# Substitutions in a minibinder against acyl carrier protein

The target is acyl carrier protein.

Target sequence: MTAAPFTLDDLKRVLLEGSGAPEGVDLDAADVPDTEFEQLGYDSLALLETASRIEREYGIELDESVVGDATTPRAFVAAVAAHAA

Starting minibinder: SSPDDEKRIKENLKIFPELIKELEDKIKDPKTKKDKAKDLKKIKKELIAKVKKFKKEPDPDKGERLVYLVRRVLQ

Co-folded model of the target and the binder:
């Protein structure tokens, strides 16, 4: 049994569970995966919460640098996938 | 709120200033890389704002999550 890959849909779900969607933001919009989290309205503590939830749910450890270095949803998913392999 | 909640809230309020000081110390530490120090400054500013909100609307679950997250950053 292989672990399911971590996807943009998974990140979206976890963001909604932890922080919700910022006012006026549609997380399903086509430009969201490449929009910086700060522009979407997610601050550093929201991203740390999201990372912590992913660690718990998927049983992995994420370096805090993932939060600092992965500034867009697409980059964040890529960083998580690299740790989950 | 319950008496248990009041104890948890008091503990959070005691710890928050300690975390702010630890963030300040790490930001000022010359061994801290510039990019890390920049991230720590953002986290400190965010924590201060959330502590102000916590004092107006205390929620011990949220307070304990803040403590946990900031402590991880400081390690």
């Amino acid at each position: 049994m292989t672990a399911a890959p971590f996807t943009l849909d998974d990140l979206k779900r976890v963001l909604l569970e932890g922080s919700g969607a910022p006012e006026g933001v549609d997380l399903d919009a086509a430009d969201v995966p490449d929009t910086e989290f700060e522009q979407l309205g997610y601050d550093s503590l929201a991203l740390l919460e999201t990372a912590s939830r992913i660690e718990r749910e998927y049983g992995i450890e994420l370096d805090e640098s993932v939060v600092g270095d992965a500034t867009t949803p697409r980059a964040f998913v890529a960083a998580v996938a690299a740790h989950a392999a | 709120s319950s008496p248990d909640d009041e104890k948890r809230i008091k503990e959070n309020l005691k710890i928050f200033p300690e975390l702010i000081k630890e963030l300040e110390d790490k930001i000022k530490d010359p061994k801290t890389k510039k990019d890390k120090a920049k991230d720590l400054k953002k986290i400190k500013k965010e924590l201060i704002a959330k502590v102000k909100k916590f004092k107006k609307e205390p929620d011990p679950d949220k307070g304990e999550r803040l403590v946990y997250l900031v402590r991880r950053v400081l390690q």

All structures and effects on binding here are computed, not measured.

## 1. p.Asp35Lys

Binder Asp35, on helix 2, has no lasting contact with the target. The p.Asp35Lys variant is predicted to bind better and becomes the working design. The lysine forms a salt bridge with target Asp69 and a hydrogen bond to the backbone of target Gly68, so a longer, positive side chain probably suits this acidic spot.

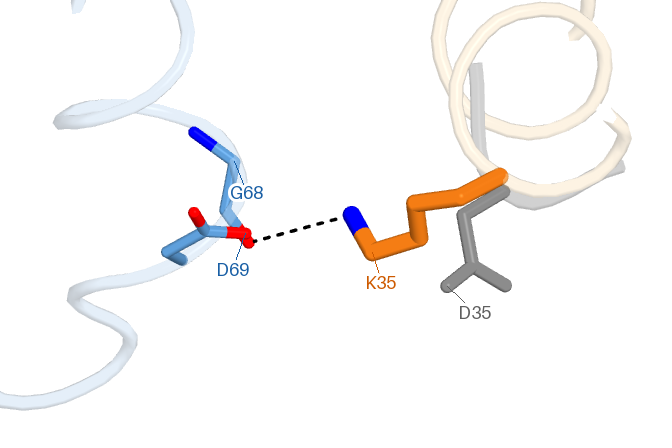
p.Asp35Lys near target Gly68 and Asp69, with the old side chain gray, the new one orange and target residues blue. In every panel, a dashed line is a polar contact in that particular model; only those that persist from model to model count as bonds in the text.

## 2. p.Lys50Arg

Binder Lys50, also on helix 2, pairs with target Asp43 and rests against target Leu45. The computed call on p.Lys50Arg is favorable, and it is carried forward. Arginine keeps both contacts, although binder Lys35 loses its salt bridge. The broad guanidinium group may fit better here, but the contacts alone do not explain the gain.

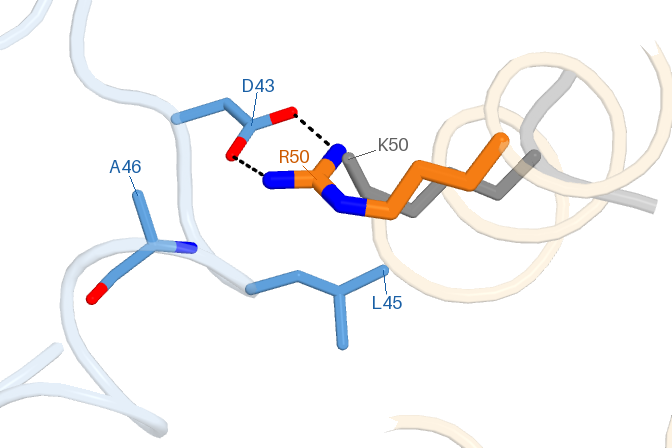
p.Lys50Arg beside target Asp43, Leu45 and Ala46.

## 3. p.Arg50Asn

Asparagine replaces binder Arg50, which bridges to target Asp43 and packs against target Leu45. The predicted verdict is greatly reduced binding, so arginine stays. Asparagine only grazes those residues, probably because it is too short to engage them. Binder Lys35 regains its salt bridge, which evidently does not compensate.

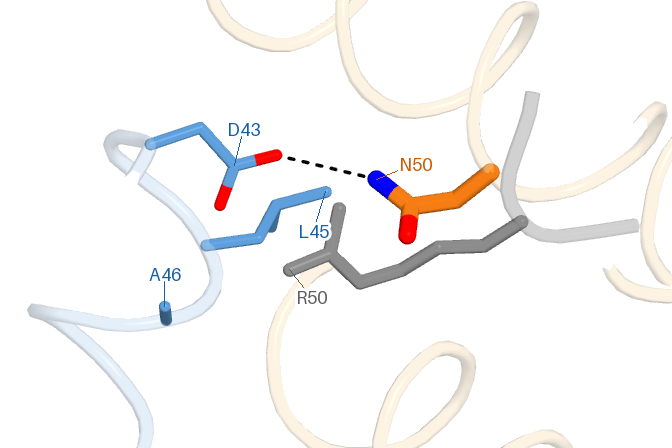
p.Arg50Asn with target Asp43, Leu45 and Ala46.

## 4. p.Glu46Phe

Binder Glu46, on helix 2, lies against target Asp43, Ser44 and Leu45, despite sharing the aspartate's charge. It hydrogen-bonds to the target's Ser44 side chain and the backbone of Ser44 and Leu45. The p.Glu46Phe variant is modelled as a far worse binder than the working design and is dropped. Its placement on the target is too uncertain to assign contacts, but a phenyl ring cannot make those hydrogen bonds, which is the likely problem.

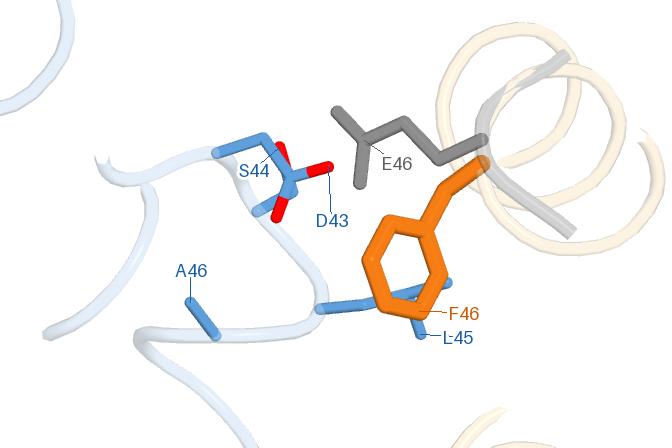
p.Glu46Phe laid onto the earlier design's pose, with target Asp43, Ser44, Leu45 and Ala46.

## 5. p.Leu47Met

Binder Leu47, on helix 2, just brushes target Leu45. The p.Leu47Met variant is expected to bind about as well, and leucine is retained. Methionine makes equally marginal contact, so this exchange of hydrophobic side chains probably changes little at the interface.

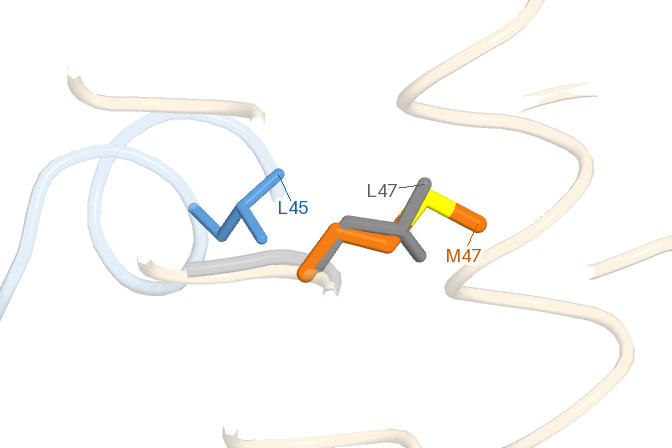
p.Leu47Met next to target Leu45.

## 6. p.Arg65Glu

On helix 3, binder Arg65 forms a salt bridge with target Glu49 and sits near the like-charged target Arg53. For p.Arg65Glu the computed call is neutral, so arginine remains. The glutamate packs against target Glu49, now a like charge, and pairs with target Arg56. Binder Lys62 also gains a hydrogen bond to the backbone of target Gly18. Since this patch carries both charges, gains and losses may cancel.

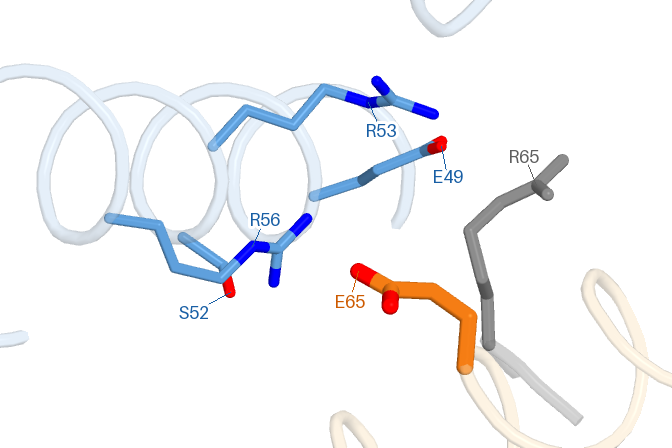
p.Arg65Glu among target Glu49, Ser52, Arg53 and Arg56.

## 7. p.Asp39Phe

Binder Asp39, on helix 2, has no consistent partner on the target. The predicted verdict on p.Asp39Phe is improved binding, and it joins the working design. The ring lies against target Glu64, Val67 and Gly68. Elsewhere, binder Lys35 recovers its bridge to target Asp69, while binder Lys36 and Ile43 gain packing with target Glu64 and Ser44, respectively. Phenylalanine plausibly covers unused surface while removing a negative charge near an acidic region.

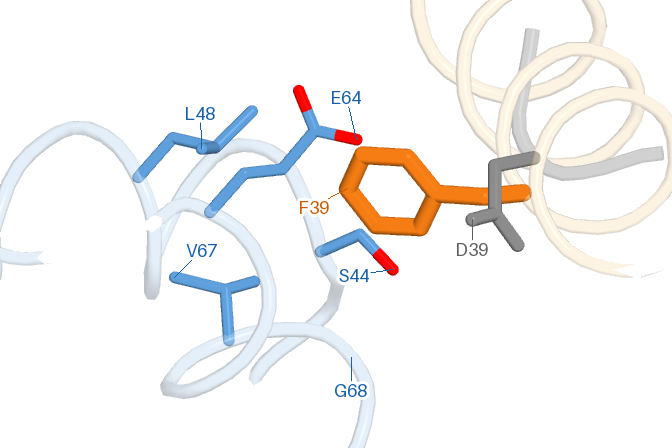
p.Asp39Phe with target Ser44, Leu48, Glu64, Val67 and Gly68.

## 8. p.Arg65Lys

In the updated working design, binder Arg65 pairs with target Glu49, hydrogen-bonds to target Ser52 and lies near target Arg56. The p.Arg65Lys variant is modelled as about as good a binder, and is not adopted. Lysine packs against target Glu49 without the salt bridge or hydrogen bond, suggesting that those interactions bring little net benefit.

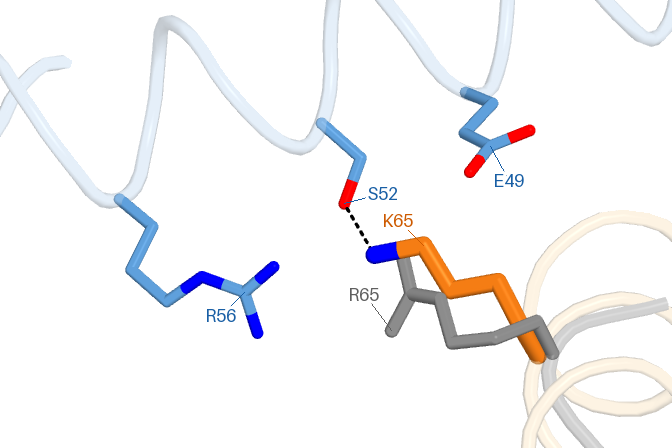
p.Arg65Lys near target Glu49, Ser52 and Arg56.

## 9. p.Glu46Arg

This substitution reverses the charge of binder Glu46, which sits beside target Asp43 and hydrogen-bonds to target Ser44 and Leu45. The p.Glu46Arg variant is predicted to bind far worse, so glutamate stays. Arginine forms a salt bridge with target Asp43 and still touches target Leu45, but the glutamate's hydrogen bonds are gone. Backbone NH groups need an acceptor, which arginine's side chain lacks, and that seems to outweigh the better charge match.

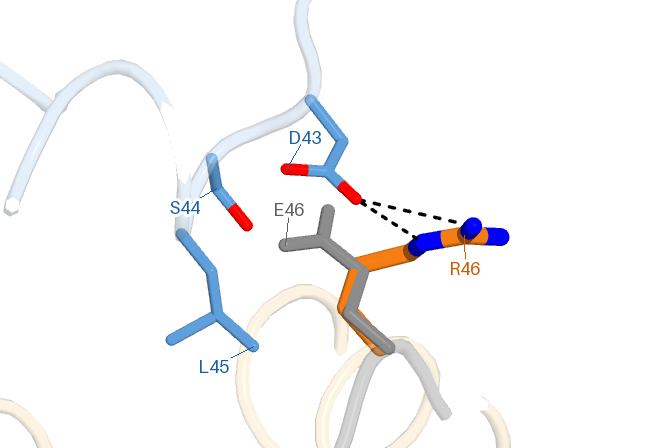
p.Glu46Arg beside target Asp43, Ser44 and Leu45.

## 10. p.Phe39Lys

Binder Phe39 rests on target Glu64, Val67 and Gly68. The computed call on p.Phe39Lys is unfavorable, and phenylalanine is kept. Lysine merely skims target Gly68. Binder Lys36 also loses its packing with target Glu64, as does binder Ile43 with target Ser44 and Leu45. The ring's shape therefore appears more useful here than a positive charge.

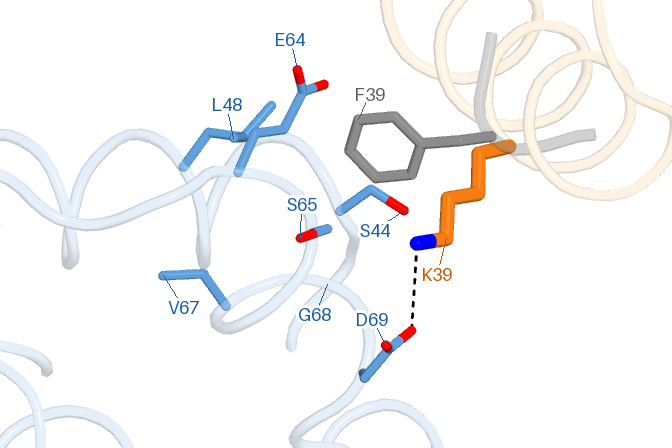
p.Phe39Lys with target residues including Glu64, Val67, Gly68 and Asp69.

## 11. p.Arg72Gln

Binder Arg72, on helix 3, makes a salt bridge with target Glu55. The predicted verdict on p.Arg72Gln is essentially unchanged binding, and the working design keeps arginine. Glutamine finds no stable contact with the target. The lost bridge may be worth little, as is common when water competes for surface charges.

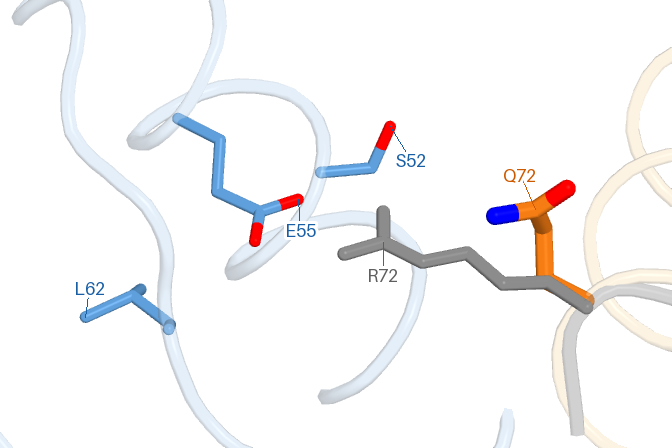
p.Arg72Gln near target Ser52, Glu55 and Leu62.

## 12. p.Arg65Ile

A branched hydrophobic side chain replaces binder Arg65, the polar partner of target Glu49 and Ser52. The p.Arg65Ile variant is expected to be about as good a binder as the working design, which stays as it is. Isoleucine simply leans on target Glu49. Relief of repulsion from target Arg56 may offset the lost polar contacts.

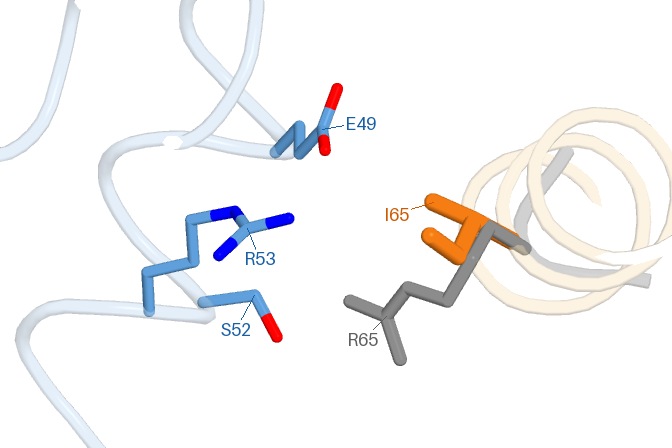
p.Arg65Ile with target Glu49, Ser52 and Arg53.

## 13. p.Arg50His

Histidine takes the place of binder Arg50, which engages target Asp43 by charge and target Leu45 by packing. The p.Arg50His variant is predicted to bind about as well and is not carried forward. Histidine hydrogen-bonds to the same aspartate and keeps the leucine contact. A formal salt bridge seems dispensable if both partners remain engaged.

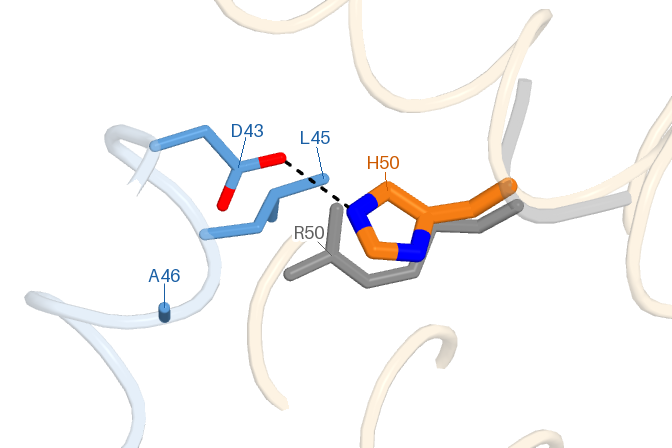
p.Arg50His beside target Asp43, Leu45 and Ala46.

## 14. p.Glu46Tyr

Binder Glu46, with its hydrogen bonds to target Ser44 and Leu45, is exchanged for a polar aromatic. The computed call on p.Glu46Tyr is strongly unfavorable, so glutamate remains. Tyrosine packs against target Asp43, Ser44 and Leu45, but hydrogen-bonds to target Glu38 instead. Apparently neither packing nor a bond elsewhere replaces the carboxylate's network.

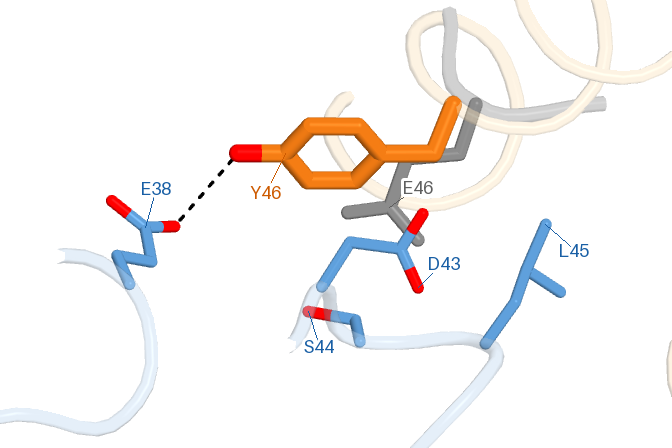
p.Glu46Tyr among target Glu38, Asp43, Ser44 and Leu45.

## 15. p.Arg50Val

Binder Arg50, in contact with target Asp43 and Leu45, becomes valine. The predicted verdict is reduced binding, and the variant is set aside. Valine loses the aspartate and scarcely reaches the leucine, while binder Phe39 loses contact with target Glu64. As with asparagine, insufficient reach is a likely cause.

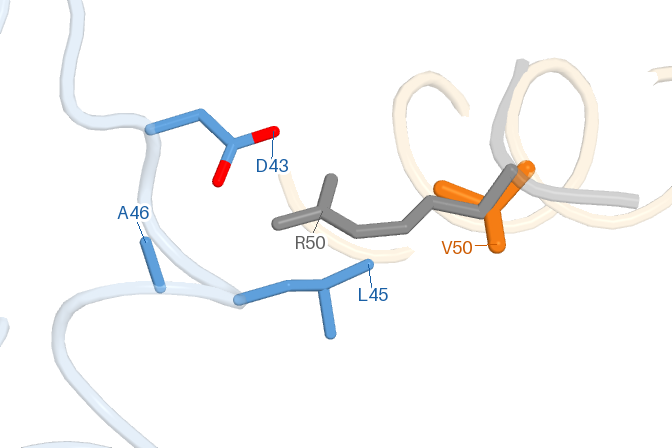
p.Arg50Val near target Asp43, Leu45 and Ala46.

## 16. p.Leu66Ile

Binder Leu66, on helix 3, sits against target Leu45. The p.Leu66Ile variant is modelled as roughly equal in binding to the working design, which keeps leucine. Isoleucine makes no persistent target contact, suggesting that this bit of packing contributes little.

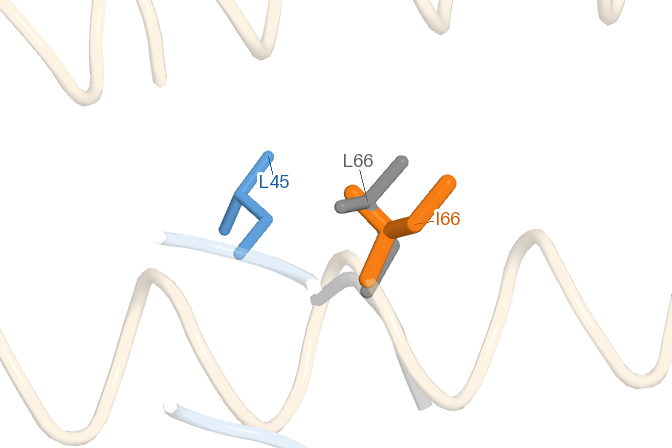
p.Leu66Ile next to target Leu45.

## The final design and what the target wants

The best design overall is variant 7, which combines p.Asp35Lys, p.Asp39Phe and p.Lys50Arg. It is predicted to bind far better than the start, and its interface is modelled with confidence.

Final sequence: SSPDDEKRIKENLKIFPELIKELEDKIKDPKTKKKKAKFLKKIKKELIARVKKFKKEPDPDKGERLVYLVRRVLQ

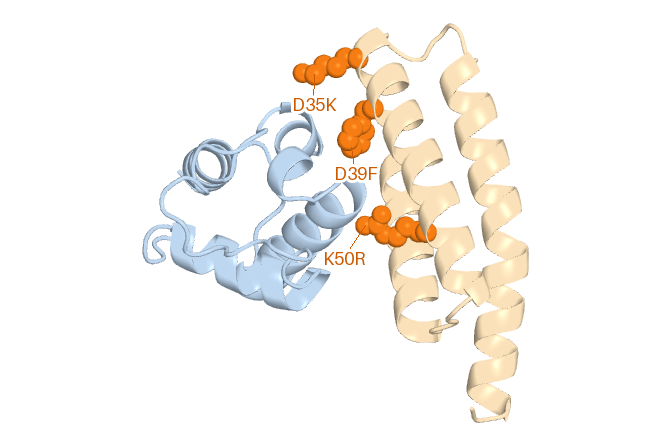
The final complex, with the target pale blue, the binder pale orange and side chains that differ from the start as orange spheres.

The predictions favor an interface carried by binder helix 2. They favor glutamate at binder position 46, accepting hydrogen bonds from target Ser44 and Leu45 despite the neighboring acid. Binder position 50 does best with a side chain that engages both target Asp43 and Leu45: arginine ranks above lysine, and histidine is comparable to arginine. Phenylalanine is preferred at binder position 39, covering target Glu64, Val67 and Gly68, and lysine at position 35, facing target Asp69.

Binder helix 3 looks more tolerant at positions 65, 66 and 72, even when a salt bridge disappears. Binder Leu69 and Val73 pack against target Leu48, but their importance is untested.

The predictions argue against aromatics or arginine at binder position 46, short side chains such as asparagine or valine at 50, aspartate or lysine at 39, and aspartate at 35. Above all, they disfavor trading the hydrogen bonds of binder Glu46 for bulk or a better-looking charge pair.